Interviewer: A loop cysteine stands out at this site, flanked by asparagine and glycine. It belongs to our target, a TFIIB-type domain-containing protein from Archaeoglobi.

The target sequence is: MSLRILVCPVCNSTDVELDTGGVSGKYYCKNCGYIGSYVMEMTEGEYEEMHKMEEMKKEHDESK

The starting antibody Fv is: VH: EVQLVQSGAEVKKPGSSVKVSCKASGGTSNKARVSWVRQAPGQGLEWMGGIFLIVDDINYAQKFQGRVTITADESTSTAYMELSSLRSEDTAVYYCARQELGGTPQPPSWGQGTLVTVSS VL: NFMLTQPHSVSESPGKTVTISCTRSSGSITDSKVYWYQQRPGSAPTTVIYRNDERASGVPDRFSGSIDSSSNSASLTISGLKTEDEADYYCQSQDRSLPTFVFGGGTKLTVL

Computed backbone of the complex, before any changes:
Amino acid sequence: MSLRILVCPVCNSTDVELDTGGVSGKYYCKNCGYIGSYVMEMTEGEYEEMHKMEEMKKEHDESK
Amino acid sequence: EVQLVQSGAEVKKPGSSVKVSCKASGGTSNKARVSWVRQAPGQGLEWMGGIFLIVDDINYAQKFQGRVTITADESTSTAYMELSSLRSEDTAVYYCARQELGGTPQPPSWGQGTLVTVSS
Amino acid sequence: NFMLTQPHSVSESPGKTVTISCTRSSGSITDSKVYWYQQRPGSAPTTVIYRNDERASGVPDRFSGSIDSSSNSASLTISGLKTEDEADYYCQSQDRSLPTFVFGGGTKLTVL
Repeated sequence: MSLRILVCPVCNSTDVELDTGGVSGKYYCKNCGYIGSYVMEMTEGEYEEMHKMEEMKKEHDESK
Repeated sequence: EVQLVQSGAEVKKPGSSVKVSCKASGGTSNKARVSWVRQAPGQGLEWMGGIFLIVDDINYAQKFQGRVTITADESTSTAYMELSSLRSEDTAVYYCARQELGGTPQPPSWGQGTLVTVSS
Repeated sequence: NFMLTQPHSVSESPGKTVTISCTRSSGSITDSKVYWYQQRPGSAPTTVIYRNDERASGVPDRFSGSIDSSSNSASLTISGLKTEDEADYYCQSQDRSLPTFVFGGGTKLTVL
């Protein structure tokens, strides 16, 4: 089975935890403070590809 | 620096509704949080509710649940707050505050405020 | 939910240092980030400290924020007080369980 990680939909941080003091299904991002029922869920490989795509886009924008 | 411009002052009768707008400019994204905060004359700041834009996640303070509606139009970078069933105690200055959250979070910016006066 | 308690007023002389406390009534102050806003009379609030201890752009480094988990409080410290620092100051934190935001009652700072 694939190991899956949670990713903040606002800032793409992996520093996301289930909110222990509240309503079931709420997540908290320690990086940006997002609290909500939705998070992205992906494999570590998918996360690394997302990061790589963002870096390639950033380098492209800078080269212009 | 993100700049927030709110709609103009309003005078309303009890029982009516008001809708305040908050337009953002200057480096905005859809990865932001917008809060609505009010301040009655001589009083402190009171959080009413807020929205996380990209996920369209809206939360309201319990005191306003059922009377407040927060929306956003991403195409115009404008957030809205509508308060219904107005009473005289709803007379206040209404502020929006917006925090850009994509990447490294930035400090919240504040709108200039919108005075809403509720009187017969 | 919880309350954030601030002293109603504080005062101090120019050049001195003042600390404004913000105490959380239940749950831990460390559960979420604390923000500090300055509001001069007749004006909209502005952000001075965000995410516990980060200064907003243009805020002098004599403003600082801190967290004390043992007293369950946050503090705004202003050193080298100037008359322009005279304002109301509000702390704010997030209730992760509701989830909502909570403001402190505000502190009027007078610089004599």

Designer: That residue is Cys32. Target residues take no prefix, while H: and L: mark the antibody's heavy and light chains, numbered sequentially along each. Every structure and outcome here is computed, and none has been checked by experiment. Each round compares one replacement with the parent, the best design so far.

Interviewer: Does H:p.Leu101Asp make this antibody a better binder?

Designer: No, it is predicted to make a worse one. In CDR-H3, H:Leu101 rests against Val10 and Cys32, whereas the aspartate variant cannot be placed reliably on the target. A short, charged side chain probably suits that nonpolar patch poorly.

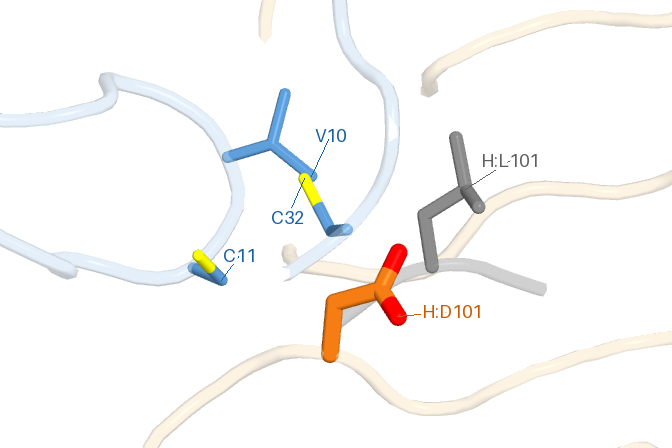
H:p.Leu101Asp, with the old side chain gray, the new one orange, and target Val10, Cys11 and Cys32 blue. Only one of the repeated predictions is pictured each time, with dashes for its possible hydrogen bonds; the description keeps to bonds found in a majority of the models.

Interviewer: Suppose I claim that the H:p.Gly103Val variant and the parent bind about equally. True or false?

Designer: True, as modelled. This CDR-H3 glycine only grazes Cys11 and Asn31. Valine reaches His51, and hydrogen bonds appear from H:Lys31 to Asn12 and from L:Arg51 to Asn31. The extra contacts bring no clear advantage, so glycine stays.

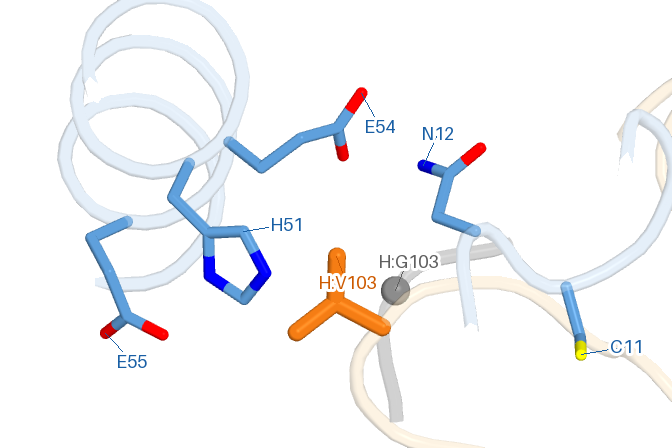
H:p.Gly103Val, with the old binder overlaid on the new pose, near target Cys11, Asn12 and His51.

Interviewer: True or false: H:p.Gly103Pro would boost affinity.

Designer: False; predicted affinity stays level. Proline skims Cys11 and Asn31 as glycine does, while L:Arg51 gains a hydrogen bond to Asn31 and L:Gln94 meets Gly33. The loop seems to tolerate a stiffer residue, but the parent stands.

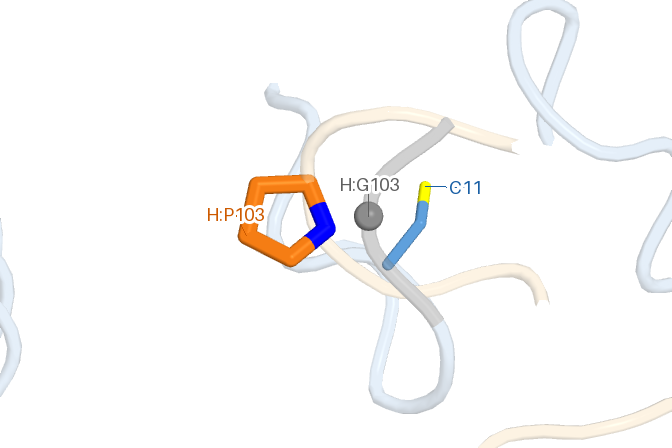
H:p.Gly103Pro beside target Cys11.

Interviewer: After H:p.Lys31Asn, how well does the antibody bind?

Designer: Probably about as well as before, by the prediction. In CDR-H1, either residue lies against Val10 and hydrogen-bonds to its backbone. A neutral amide can apparently do the lysine's job, and the replacement is not carried forward.

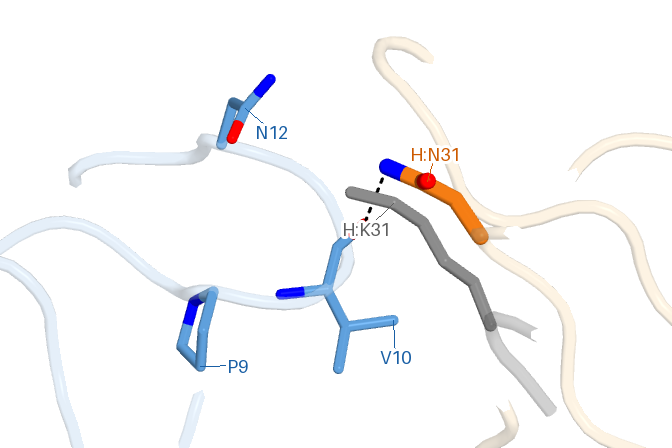
H:p.Lys31Asn with target Pro9, Val10 and Asn12.

Interviewer: Does the H:p.Lys31Arg variant retain, exceed or fall short of the parent's binding?

Designer: It is predicted to exceed it, and becomes the parent. Arginine keeps lysine's contacts with Val10, adds hydrogen bonds to Asn12 and the Pro9 backbone, and forms a salt bridge with Glu54. Its broad, positively charged tip can engage several partners at once, which plausibly explains the gain. CDR-H2 also picks up packing against Val10 and Tyr34.

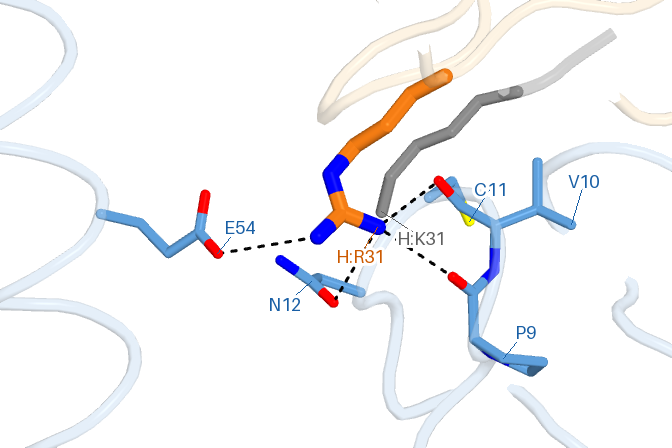
H:p.Lys31Arg with target Pro9, Val10, Asn12 and Glu54.

Interviewer: Does H:p.Pro105Tyr improve the binder?

Designer: No, modelled binding weakens. H:Pro105 in CDR-H3 sits against Asn31 and Cys32. Tyrosine touches and hydrogen-bonds to Asn31 but leaves Cys32. The parent's hydrogen bonds from the H:Gly103 backbone to Cys11 and Asn31 disappear, as does the one from L:Arg51 to the Asn31 backbone. The bulky ring may unsettle its neighbours.

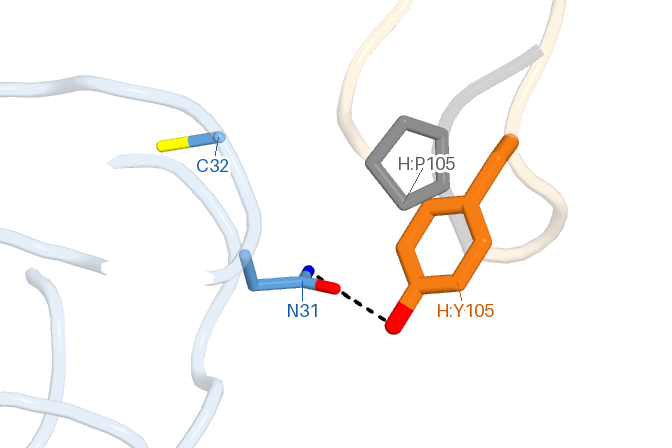
H:p.Pro105Tyr beside target Asn31 and Cys32.

Interviewer: The H:p.Arg31Trp variant and the parent bind about equally. True or false?

Designer: False; the variant is predicted to bind far worse. Arginine engages Pro9, Val10, Asn12 and Glu54, but with tryptophan no trustworthy arrangement of the complex emerges. A rigid, uncharged ring presumably cannot reproduce that polar network and may be hard to fit.

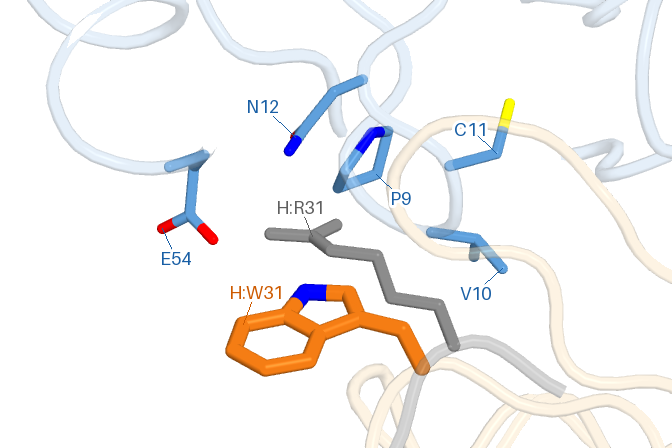
H:p.Arg31Trp with target Pro9, Val10, Asn12 and Glu54.

Interviewer: True or false: H:p.Arg33Glu would raise affinity.

Designer: False; computed affinity goes down. H:Arg33 in CDR-H1 hydrogen-bonds to the Cys32 backbone, while glutamate finds no lasting contact with the target. The likely reason is that a backbone carbonyl needs a donor, which a carboxylate cannot supply.

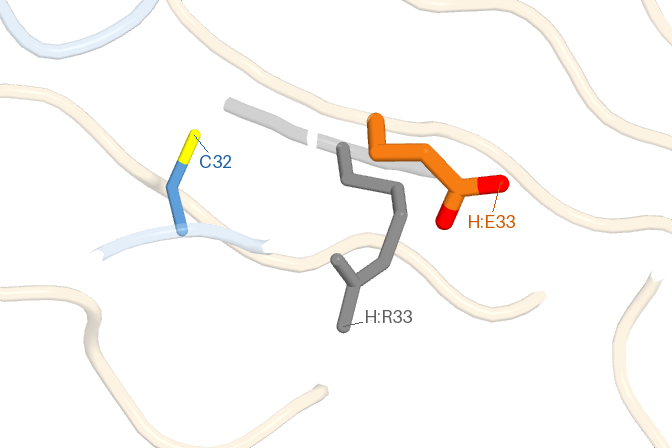
H:p.Arg33Glu beside target Cys32.

Interviewer: How well does the antibody bind after H:p.Gly102Ala?

Designer: It is expected to bind much as before. Glycine and alanine alike only brush Cys11 from CDR-H3. The added methyl group seems to find little to do, and the parent is unchanged.

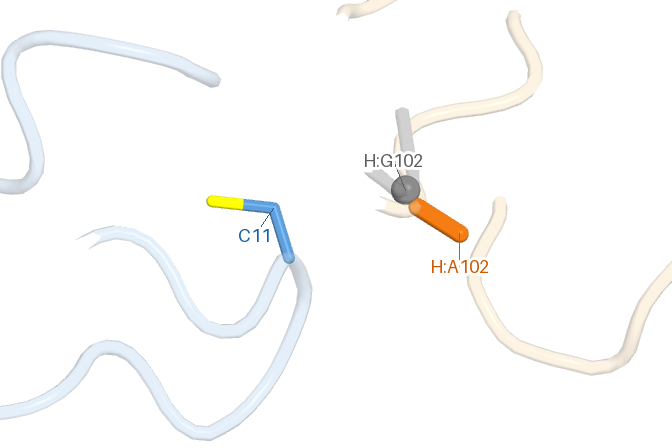
H:p.Gly102Ala beside target Cys11.

Interviewer: Does H:p.Leu101Tyr match, exceed or fall short of the parent?

Designer: Its predicted binding falls short. Leucine touches Val10 and Cys32, whereas tyrosine lies against Cys11 and Cys32 and hydrogen-bonds to the Cys32 backbone. Val10 also loses H:Ile54, and the H:Gly103 backbone bonds go. The new hydrogen bond apparently cannot repay the disturbed fit.

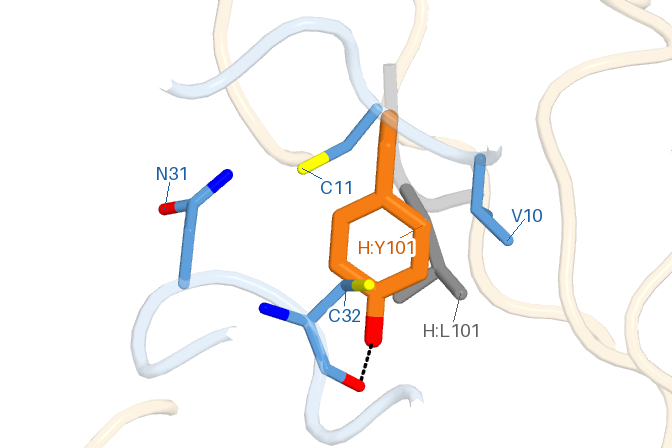
H:p.Leu101Tyr with target Val10, Cys11, Asn31 and Cys32.

Interviewer: Does H:p.Pro105Met make a better binder?

Designer: No, it is predicted to be much the same, so proline stays. Methionine keeps proline's packing against Asn31 and Cys32. The H:Gly103 backbone bonds vanish here too, so their loss alone is unlikely to explain H:p.Pro105Tyr. That variant's bulk, or its lost L:Arg51 bond, may matter more.

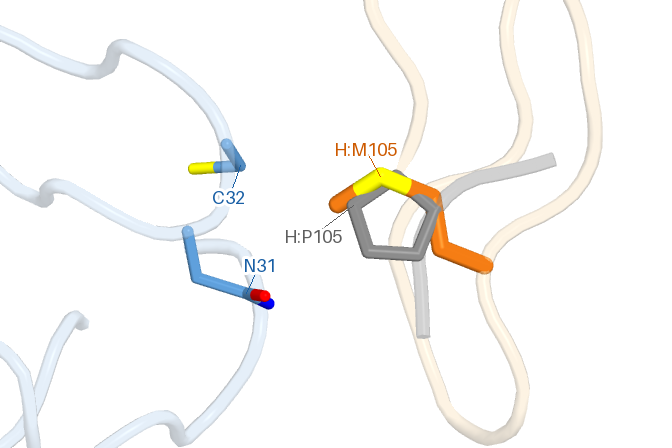
H:p.Pro105Met beside target Asn31 and Cys32.

Interviewer: I claim that L:p.Pro99Asn leaves binding about equal to the parent's. True or false?

Designer: False; the variant binds better in the prediction and becomes the parent. In CDR-L3, asparagine leans on Ile35 as proline does. Elsewhere, H:Asp57 loses touch with Tyr34, and H:Pro105 with Cys32. These contacts do not explain the improvement.

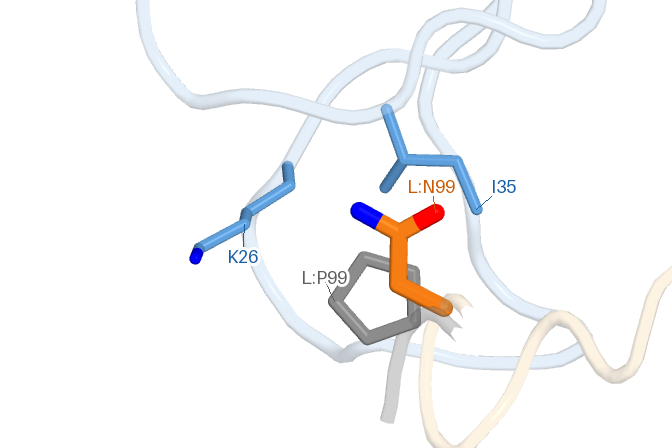
L:p.Pro99Asn with target Lys26 and Ile35.

Interviewer: True or false: L:p.Ser97Asn would strengthen binding.

Designer: False; modelled affinity holds steady. This CDR-L3 serine has no persistent target contact, and asparagine only just reaches Gly21. The position seems peripheral, and serine remains.

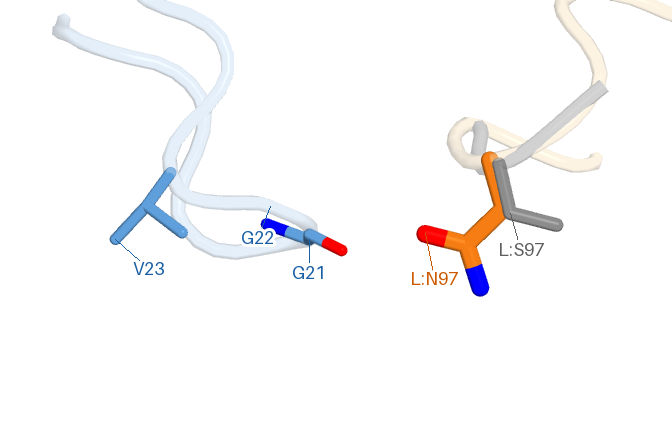
L:p.Ser97Asn near target Gly21, Gly22 and Val23.

Interviewer: After H:p.Arg31Ile, how well does the antibody bind?

Designer: Probably less well, going by the prediction. Isoleucine still rests on Val10 but gives up arginine's hydrogen bonds and its salt bridge to Glu54. H:Gly103 also loses its bond to Cys11. Nonpolar contact alone seems a poor substitute here.

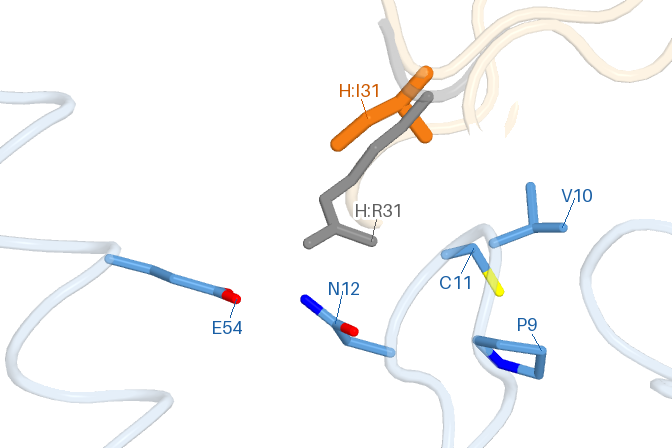
H:p.Arg31Ile with target Pro9, Val10, Asn12 and Glu54.

Interviewer: Does H:p.Leu101Lys retain the parent's binding, exceed it or fall short?

Designer: It falls short, as computed. Lysine keeps leucine's contacts with Val10 and Cys32 and adds a hydrogen bond to the Cys32 backbone. However, H:Gly103 loses its bond to Cys11, and H:Pro105 parts from Asn31. Placing a charge against this patch may cost more than the new bond returns.

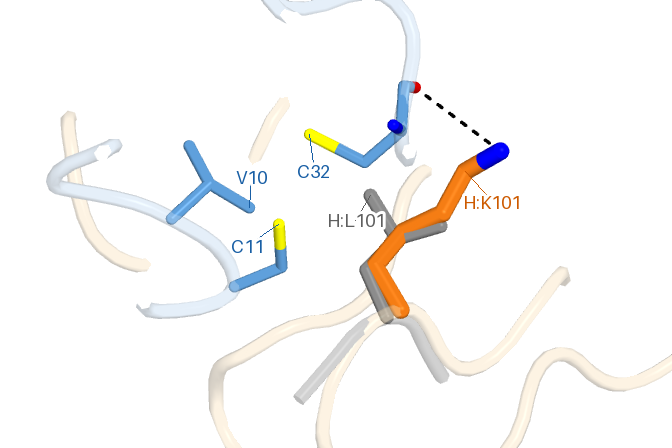
H:p.Leu101Lys with target Val10, Cys11 and Cys32.

Interviewer: Is the antibody a better binder with H:p.Arg31Leu?

Designer: No, a worse one is predicted. Leucine makes only glancing contact with Val10 and has no polar group to replace arginine's bonds to Pro9, Val10, Asn12 and Glu54. As with isoleucine, losing that network is the likely cause.

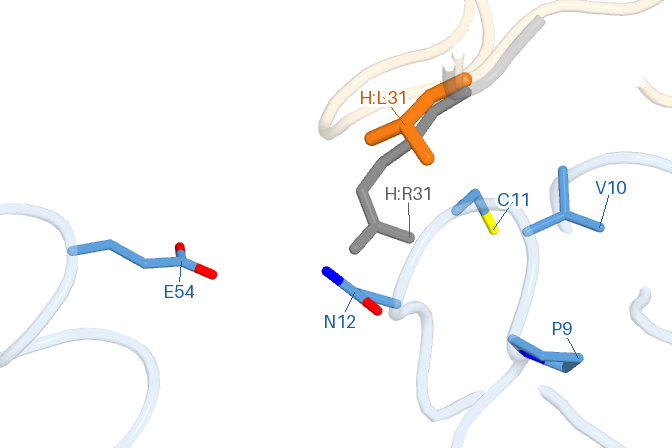
H:p.Arg31Leu with target Pro9, Val10, Asn12 and Glu54.

Interviewer: The L:p.Arg96Ser variant binds about as well as the parent. True or false?

Designer: False; it is expected to bind worse. From CDR-L3, L:Arg96 forms salt bridges with Glu17 and Asp19 and lies across Tyr28 and Ile35. Serine keeps only Tyr28, and some heavy-chain contacts also slip. New hydrogen bonds to Tyr28 from L:Gln94 and the L:Asp31 backbone apparently cannot replace arginine's charge and reach.

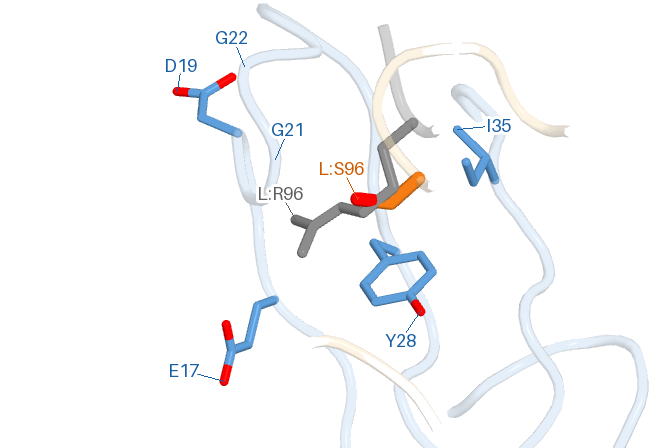
L:p.Arg96Ser with target Glu17, Asp19, Tyr28 and Ile35.

Interviewer: True or false: H:p.Phe52Ile would boost affinity.

Designer: True; predicted affinity goes up, and the replacement is kept. In CDR-H2, phenylalanine covers Val10, Gly33 and Tyr34, while isoleucine holds just Val10 and Tyr34. H:Pro105 regains Cys32, though H:Arg31 loses its packing against Val10, and L:Gln94 against Gly33. The smaller branched side chain may fit more comfortably, but these mixed changes leave the cause uncertain.

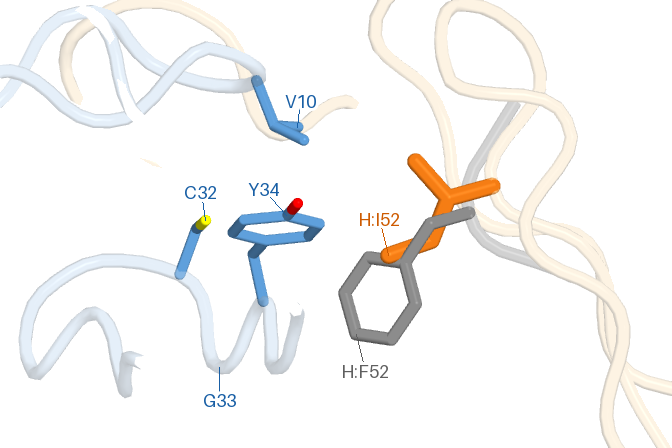
H:p.Phe52Ile with target Val10, Cys32, Gly33 and Tyr34.

Interviewer: Which design comes out best overall?

Designer: The one carrying H:p.Lys31Arg, L:p.Pro99Asn and H:p.Phe52Ile. It is predicted to bind far better than the starting design, with moderate confidence in the modelled interface.

Its sequence is: VH: EVQLVQSGAEVKKPGSSVKVSCKASGGTSNRARVSWVRQAPGQGLEWMGGIILIVDDINYAQKFQGRVTITADESTSTAYMELSSLRSEDTAVYYCARQELGGTPQPPSWGQGTLVTVSS VL: NFMLTQPHSVSESPGKTVTISCTRSSGSITDSKVYWYQQRPGSAPTTVIYRNDERASGVPDRFSGSIDSSSNSASLTISGLKTEDEADYYCQSQDRSLNTFVFGGGTKLTVL

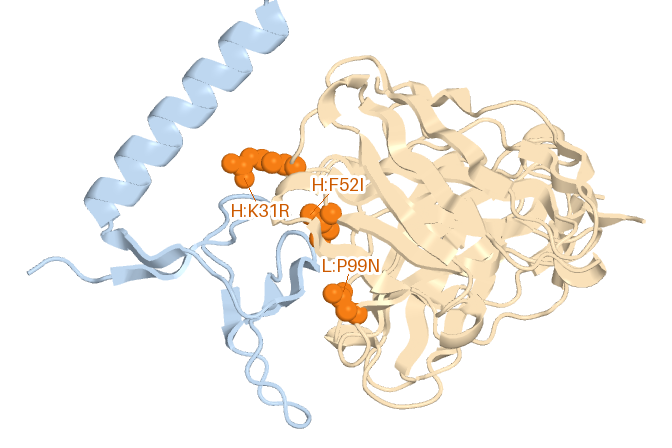
The whole final complex, with the target pale blue, the binder pale orange, and side chains that differ from the start as orange spheres.

Interviewer: What does this target want from a binder?

Designer: The predictions favor moderately sized nonpolar side chains around Val10, Cys32 and Tyr34. H:Ile52, H:Ile54, H:Val55 and H:Leu101 supply that cover, with proline or methionine at H:105 against Asn31 and Cys32.

Around that patch, they favor hydrogen bonds to the target's backbone. In the final model, H:Arg31 bonds to Pro9 and Val10, H:Arg33 to Cys32, H:Gly103 to Cys11, L:Arg51 to Asn31, and L:Gln94 to Gly33. The reach of H:Arg31 to Asn12 and Glu54 shows in earlier parents but not in that model, so it is less certain. They also favor a long, positive side chain at L:96 facing Glu17 and Asp19, and asparagine over proline at L:99 beside Ile35, for reasons that remain unclear.

They disfavor hydrophobic replacements for H:Arg31, an acid at H:33, charged residues or tyrosine at H:101, tyrosine at H:105, and shortening L:Arg96 to serine. The changes tried at H:102, H:103 and L:97 make little difference. At H:101 and H:105, the predictions favor preserving the existing fit over adding a hydrogen bond that disturbs it.